The nanobody covered a patch of a Pseudomonadota glyoxalase where strands bearing hydrophobic and charged side chains met loops rich in alanine and glycine. All structures and binding outcomes here were predicted computationally, and none was measured.

Target sequence: MEQNIRHAANWFEIPVQDLPRAQRFYETLLGHPLRLEQLGAYSLAVFPSDAAGAGGCLLHGGETPAPSTQGTLVYLNAMPSLDTVVARVEAAGGKVSMPRVDLPGDLGCFAHVLDTEGNRIGLHALA

Starting nanobody: QVQLQESGGGLVQAGGSLRLSCAASGNPSARIVMGWYRQAPGKEREFVAAILGGGIIAYADSVKGRFTISRDNAKNTVYLQMNSLKPEDTAVYYCASRVGQYWGQGTQVTVSS

In silico complex, binder last:
Amino acid sequence: MEQNIRHAANWFEIPVQDLPRAQRFYETLLGHPLRLEQLGAYSLAVFPSDAAGAGGCLLHGGETPAPSTQGTLVYLNAMPSLDTVVARVEAAGGKVSMPRVDLPGDLGCFAHVLDTEGNRIGLHALA
Amino acid sequence: QVQLQESGGGLVQAGGSLRLSCAASGNPSARIVMGWYRQAPGKEREFVAAILGGGIIAYADSVKGRFTISRDNAKNTVYLQMNSLKPEDTAVYYCASRVGQYWGQGTQVTVSS
């Protein structure tokens, strides 16, 4: 019987030191709100997603790891236009660390940015 | 699609115990972060307990030490064991996933003094 792998990832968490600052950065960058939640000692800002895609959040509090440029690189959805999102990075308080790179064929493009917390974050869009 | 169905509510005397169950189905990625919330009559819904993506378990201060959240992945079920119940624990208890993106219909817990 063939096993179906629908997604490589199911949930992601971006550690942050200042949740309001980080929320403003990602909301400005991506152009949509994040939903705030308080779960005991943990504060979260939840990215919008449908059930078919991976969900994720900014995470603060408790034993949350420190923000870092090292480790796993998450590529956030920058549809419909990578250039539009990248153009907002500096105004949102971040920094472009790798400008647009086009992928072959119809695979789109990506960039890397530094958020306000010290994380390196990928951005990907089909255009 | 995520479907959440709570069960196990009922009437119990103060000091007693109940175990709530939440049967979860649908897209597995939407069921990784699971939790319990409650709403008493005339009050806003409040957080009770959650299992986060990294296995971190969070509790509201008001239930810490009395309630235990757990998960049986083979049964796709999340539990809330409620011990040392107080009248102020009276509420409709809701199972939720993705930090309140998806909700069950709720199960009533009534604690009499």
């Amino acid at each position: 019987m063939e096993q179906n792998i629908r997604h490589a990832a199911n949930w992601f968490e971006i550690p942050v030191q200042d949740l309001p600052r980080a929320q403003r950065f990602y909301e400005t960058l991506l152009g949509h709100p994040l939903r705030l939640e308080q779960l005991g000692a943990y504060s979260l800002a939840v990215f919008p997603s449908d059930a078919a895609g991976a969900g994720g959040c900014l995470l603060h509090g408790g034993e949350t790891p420190a923000p870092s440029t090292q480790g796993t690189l998450v590529y956030l959805n920058a549809m419909p236009s990578l250039d539009t999102v990248v153009a907002r990075v500096e105004a949102a308080g971040g920094k472009v660390s790798m400008p647009r790179v086009d992928l072959p064929g119809d695979l789109g493009c990506f960039a890397h940015v530094l958020d306000t917390e010290g994380n390196r974050i990928g951005l990907h869009a089909l255009a | 699609q995520v479907q959440l169905q709570e069960s196990g509510g009922g009437l119990v005397q103060a000091g007693g115990s109940l175990r709530l169950s939440c049967a979860a189905s649908g897209n597995p990625s939407a069921r990784i972060v699971m939790g319990w919330y409650r709403q008493a009559p005339g009050k806003e819904r409040e957080f009770v307990a959650a299992i986060l993506g990294g296995g971190i378990i969070a509790y509201a201060d008001s239930v810490k030490g009395r309630f235990t959240i757990s998960r049986d992945n083979a049964k796709n079920t999340v539990y809330l064991q409620m011990n040392s119940l107080k009248p102020e624990d009276t509420a409709v208890y809701y199972c939720a996933s993705r930090v309140g993106q998806y909700w069950g219909q709720g199960t009533q817990v009534t604690v009499s003094s």

Numbering runs sequentially along each chain, not by an antibody scheme. Each step changed the parent sequence, the best binder up to that point.

## Step 1: V33F+G53S+I57T

Binder Val33 lay against target Trp11, the backbone of binder Gly53 hydrogen-bonded to target Glu13, and binder Ile57 had no steady contact. Predicted affinity was lower, and the changes were dropped. The variant could not be placed reliably; larger side chains near target Trp11 and Glu13 may have crowded the interface.

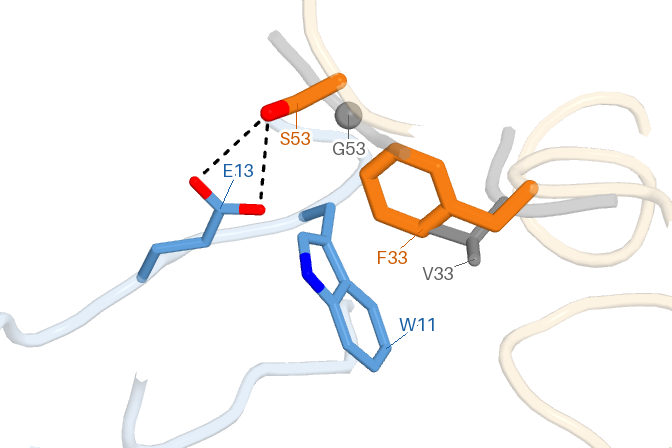
V33F and G53S near target Trp11 and Glu13, with old side chains gray, new ones orange and target residues blue. Here and below, any dashes link polar atoms that lie close in one sampled model; the discussion ignores those that don't recur across predictions.

## Step 2: S29D+A30S+V33I+V99L

In the binder's CDR1, Ser29 touched target Asn10 and Ala51, Ala30 target Ala51, and Val33 target Trp11. Binder Val99 sat among target Glu37, Leu39, Leu44 and Val46. The variant ranked lower, with no dependable pose. Enlarging the valines may have spoiled a close fit.

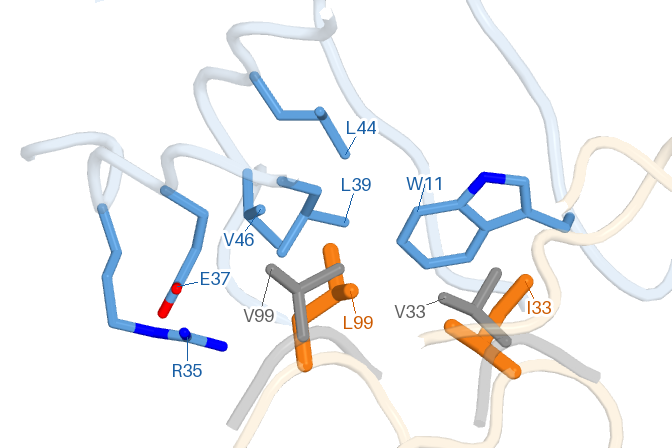
V99L and V33I with target Trp11, Glu37, Leu39, Leu44 and Val46.

## Step 3: A58G+Y59F+G100R

Binder Ala58 rested on target Leu39 and Tyr42, while binder Tyr59 and Gly100 grazed target Gly40 and Arg35, respectively. Predicted affinity decreased, and the pose was uncertain. Glycine removed a packing methyl, and the new arginine may have been repelled by target Arg35.

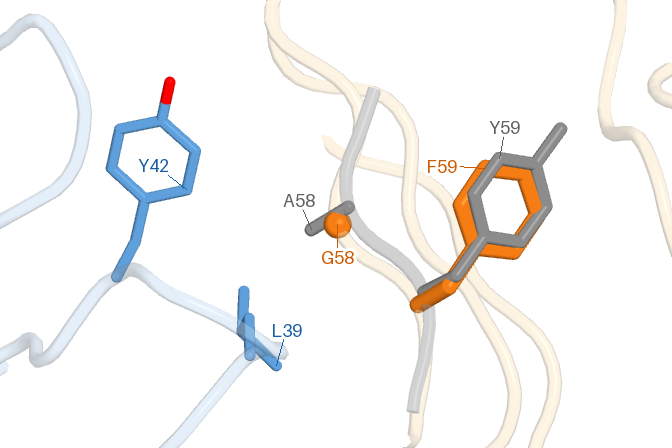
A58G and Y59F beside target Leu39 and Tyr42.

## Step 4: I32V+G54A

Binder Ile32 touched target Asn10 and Trp11; binder Gly54 made no lasting contact. Predicted affinity was essentially unchanged, so the parent sequence stayed. Binder Val32 reached only target Asn10, and the new alanine stayed unengaged, suggesting that isoleucine's full bulk was dispensable.

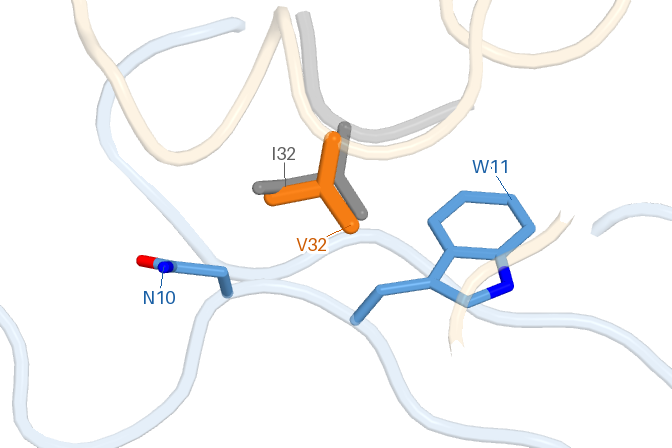
I32V next to target Asn10 and Trp11.

## Step 5: R98F+G100S

Binder Arg98 leaned on target Trp11 and hydrogen-bonded to target Arg35, Ser49, Asp50 and Gly53. Binder Gly100 brushed target Arg35. The variant ranked about level and was not kept. Binder Phe98 gave up those bonds and met target Leu39, while binder Ser100 found no partner. New hydrophobic contacts, including binder Val99 against target Trp11, may have offset the polar losses.

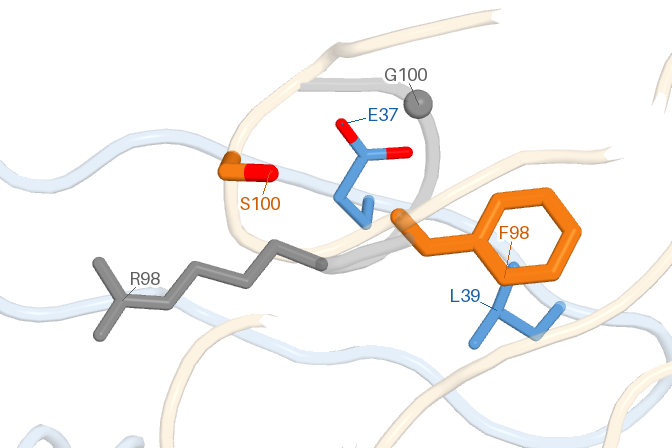
R98F and G100S with target Glu37 and Leu39, the old binder overlaid on the new pose.

## Step 6: P28A+A30S+I56R

Binder Pro28 had no steady partner, binder Ala30 touched target Ala51, and binder Ile56 lay on target Tyr42. Predicted affinity increased, and this became the parent sequence.

Binder Arg56 kept the contact with target Tyr42 and added a salt bridge to target Glu13. Binder Ser30 hydrogen-bonded to the backbone of target Ala51, and binder Ala28 skimmed target Asn10. Arginine plausibly suited its site because its long stem can lie along a ring while its tip reaches an acid, though no change was tested alone.

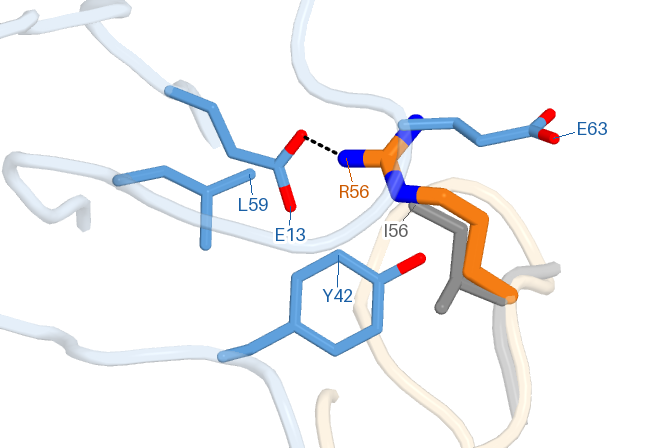
I56R among target Glu13, Tyr42, Leu59 and Glu63.

## Step 7: N27D+L52Q

Binder Asn27 hydrogen-bonded to the backbone of target Ala51, and binder Leu52 rested against target Tyr42. The pair was predicted to diminish binding sharply, and no trustworthy pose emerged. Polar glutamine may have been a poor replacement for leucine against the aromatic ring.

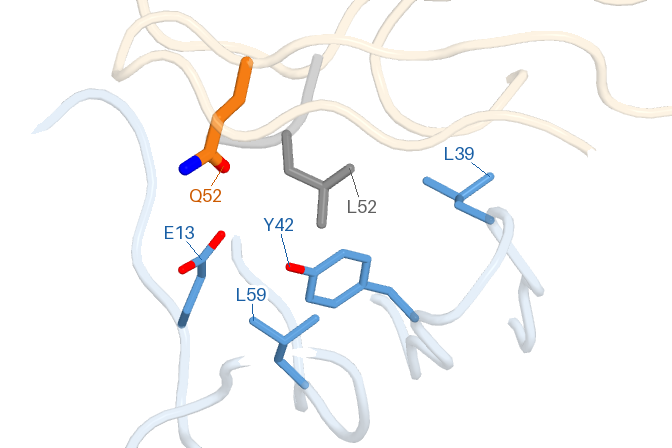
L52Q near target Glu13, Leu39 and Tyr42, the variant overlaid on the earlier design's pose.

## Step 8: S29Y+G53S+R98K+Q101R

Binder Ser29 touched target Asn10, and binder Gly53 lay just within reach of target Trp11 and Glu13. Binder Arg98 and Gln101 both hydrogen-bonded to target Ser49. The variant ranked far lower and had no reliable placement. Tyrosine may have been too bulky, and G53S had again accompanied an uncertain pose, but the cause remained unresolved.

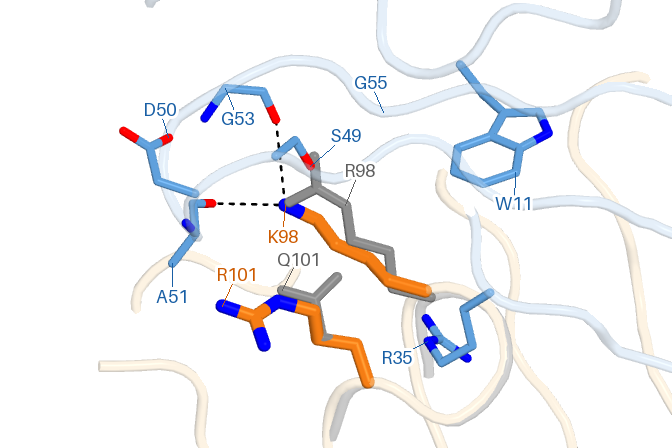
R98K and Q101R with target Trp11, Ser49, Asp50 and Gly53.

## Step 9: I32A+L52W

Binder Ile32 contacted target Asn10 and Trp11, and binder Leu52 contacted target Tyr42. Predicted affinity was higher, and both changes were carried forward.

Binder Trp52 hydrogen-bonded to target Glu13 and pressed against target Leu39, while the smaller binder Ala32 still touched target Trp11. Tryptophan offers a broad hydrophobic face and a ring NH, which probably matched this mix of hydrocarbon and acid. Its share of the gain was not isolated.

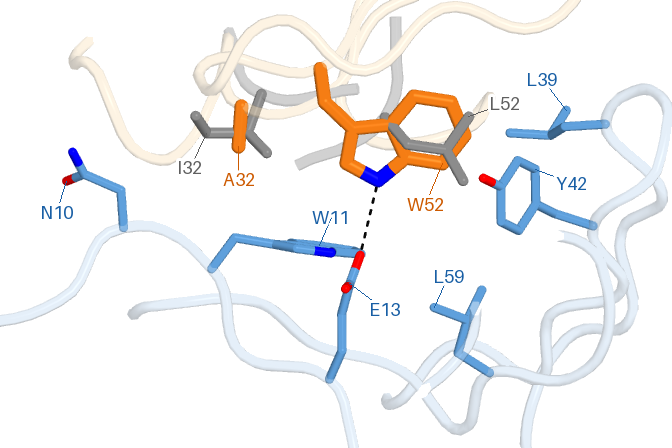
L52W and I32A with target Asn10, Trp11, Glu13, Leu39 and Tyr42.

## Step 10: A50V+A58V

Binder Ala50 only grazed target Leu39, and binder Ala58 sat on target Tyr42. Predicted affinity decreased steeply. Each valine contacted its predecessor's partner, but binder Arg56 lost target Tyr42 and binder Ala32 lost target Trp11. The added bulk may have nudged the binder out of its seat.

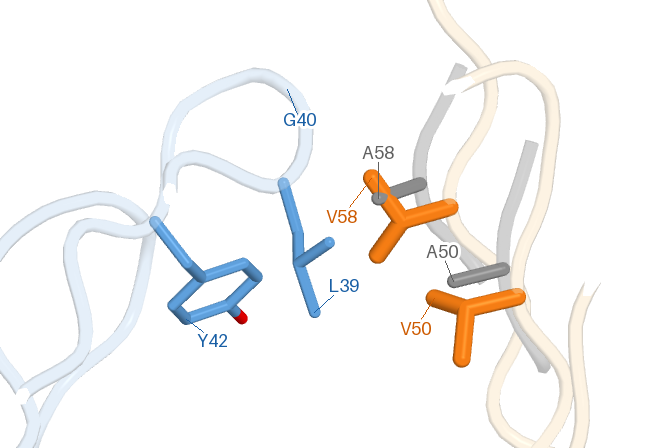
A58V and A50V against target Leu39, Gly40 and Tyr42.

## Step 11: N27Y+R98M

Binder Asn27 bonded to the backbone of target Ala51. Binder Arg98 touched target Trp11 and bonded to target Ser49, Asp50 and Gly53. This variant ranked lower. Binder Tyr27 lay against target Asn4 and Arg6, binder Met98 kept only target Trp11, and binder Ser29 lost backbone hydrogen bonds. Unlike in step 5, new packing apparently did not make up for the polar losses.

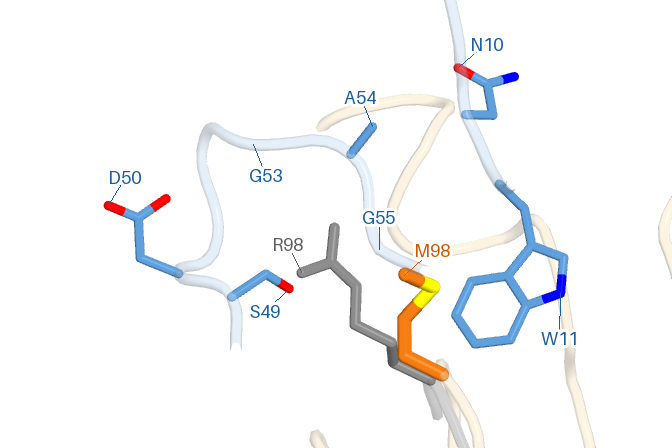
R98M near target Trp11, Ser49, Asp50 and Gly53.

## Step 12: S30D+V99I

Binder Ser30 bonded to the backbone of target Ala51, and binder Val99 nestled among target Trp11, Glu37, Leu39, Leu44 and Val46. The changes were predicted to diminish binding. Binder Ile99 lost target Leu44, and binder Asp30, Asn27 and Tyr102 were all left without their bonds to target Ala51. Aspartate cannot donate a hydrogen bond as serine does, which may have loosened the hold on that loop.

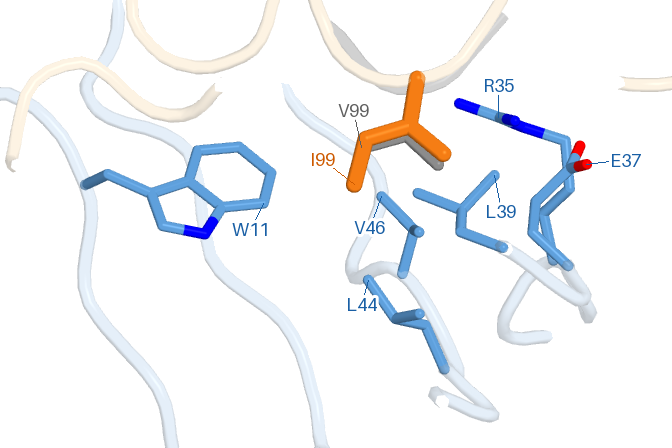
V99I among target Trp11, Glu37, Leu39, Leu44 and Val46.

## Step 13: G26N+A32R+V33F+R98A

Binder Gly26 was unengaged, binder Ala32, Val33 and Arg98 all touched target Trp11, and Arg98 also bonded to the target's Ser49–Gly53 loop. Predicted affinity was much lower.

The pose shifted. Binder Arg32 took over backbone bonds to that loop, binder Phe33 moved to target Leu39, and binder Ala98 bonded through its backbone to target Arg35. Binder Asn26 stayed free, while Asn27 and Ser29 lost contacts. Bulk at binder positions 32 and 33 may have displaced CDR1.

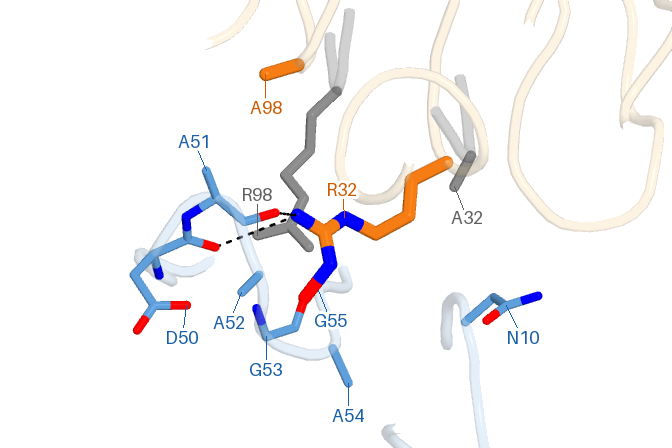
A32R and R98A with target Asn10 and the Asp50–Gly55 stretch.

## Step 14: N27D+S29T+R98K+G100N

Binder Asn27 bonded to target Ala51, binder Ser29 to target Asn10 and Gly53, and binder Arg98 to target Ser49, Asp50 and Gly53. Binder Gly100 brushed target Arg35. The combination was predicted to boost binding and became the parent sequence.

Binder Asp27 formed a salt bridge with target Arg6. Binder Thr29 fitted against target His7, Asn10, Gly53 and Ala54 and bonded to the backbone of target Ala51, Ala52 and Gly53. Binder Lys98 kept the loop bonds but released target Trp11, and binder Asn100 hydrogen-bonded to target Glu37. The added polar pairings probably helped together. Since N27D and R98K were tolerated here, their companions in steps 7 and 8 became the likelier causes of those losses.

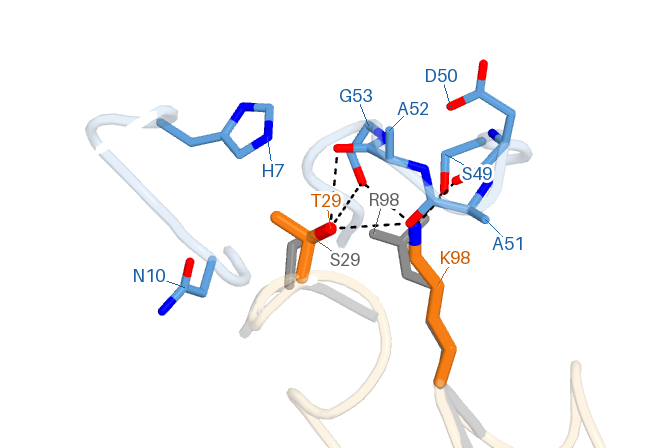
S29T and R98K with target His7, Asn10 and the Ser49–Gly53 loop.

## Step 15: D27S+Y102V

Binder Asp27 paired with target Arg6, and binder Tyr102 lay against target Ala51 and bonded to its backbone. The variant ranked far lower. Neither replacement held a steady contact, and binder Thr29 lost bonds to target Ala51 and Gly53. The shorter side chains likely left CDR1 less well anchored.

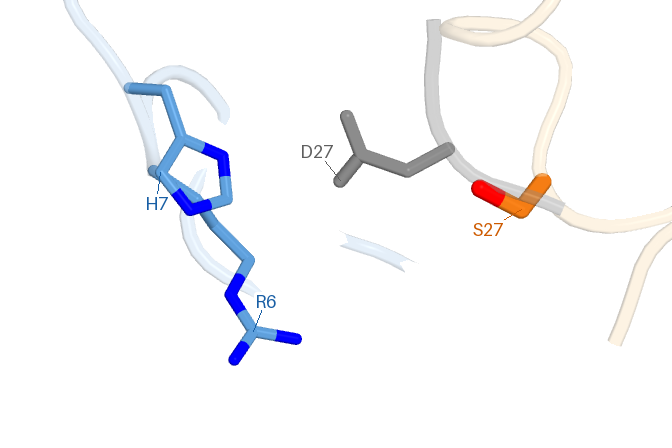
D27S near target Arg6 and His7.

## Step 16: D27E+V99L

Binder Asp27 was salt-bridged to target Arg6, and binder Val99 sat against target Trp11, Glu37, Leu44 and Val46. Predicted affinity fell sharply, leaving the pose in doubt. Both changes preserved chemistry but added length. Every enlargement of binder Val99 had accompanied a loss, suggesting a snug site, although glutamate may also have contributed.

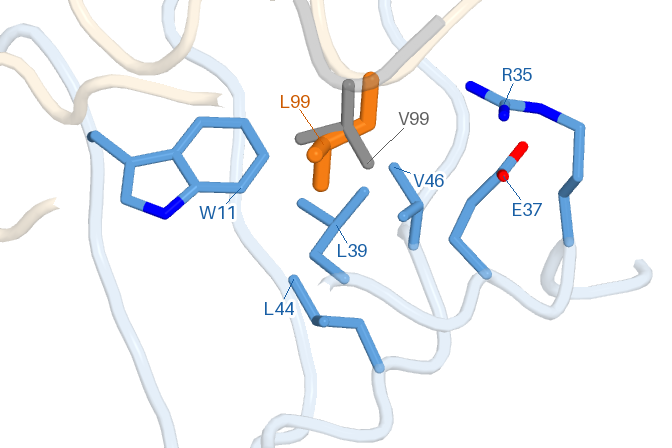
V99L with target Trp11, Glu37, Leu39, Leu44 and Val46.

## Step 17: S30N+A32P+Y102G

Binder Ser30 now only skimmed target Ala51, binder Ala32 touched target Trp11, and binder Tyr102 held target Ala51. Predicted affinity was far lower. Binder Asn30 grazed target Asn10, binder Pro32 met target Asn10 and Trp11, and binder Gly102 had no steady contact. Binder Thr29 again lost contacts, as in step 15, hinting that Tyr102 supported it, though proline could also have distorted CDR1.

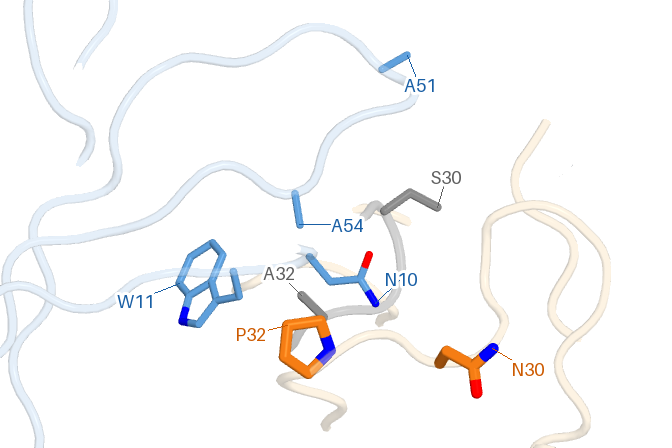
A32P and S30N near target Asn10, Trp11, Ala51 and Ala54.

## What the predictions favored

The best design came from step 14 and carried N27D+P28A+S29T+A30S+I32A+L52W+I56R+R98K+G100N. It ranked far higher than the start, with a confidently predicted interface.

Final nanobody: QVQLQESGGGLVQAGGSLRLSCAASGDATSRAVMGWYRQAPGKEREFVAAIWGGGRIAYADSVKGRFTISRDNAKNTVYLQMNSLKPEDTAVYYCASKVNQYWGQGTQVTVSS

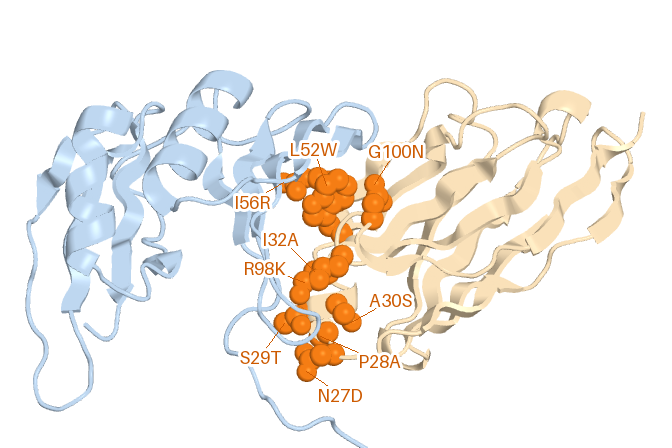
The final complex, with the target pale blue, the binder pale orange and side chains that differ from the start as orange spheres.

The predictions favored compact hydrophobic side chains against the target's Trp11 and strands: binder Ala32, Val33, Ala50, Ala58 and Val99. Larger rings fitted at binder Trp52, against target Leu39, Tyr42 and Leu44, and at the unchanged framework Phe47, against target Leu39 and Gly40.

The target's charges were best met by complementary partners: binder Asp27 for Arg6, binder Arg56 and Trp52 for Glu13, and binder Asn100 for Glu37. The exposed backbone of the target's Ser49–Gly53 loop suited hydrogen-bonding side chains, supplied by binder Thr29, Lys98, Gln101 and Tyr102.

Because changes always came in groups, the cautions are inferences. The predictions argued against enlarging binder Val33, Gly53 or Val99, enlarging Ala50 and Ala58 together, putting glutamine at position 52, or removing the Tyr102 ring.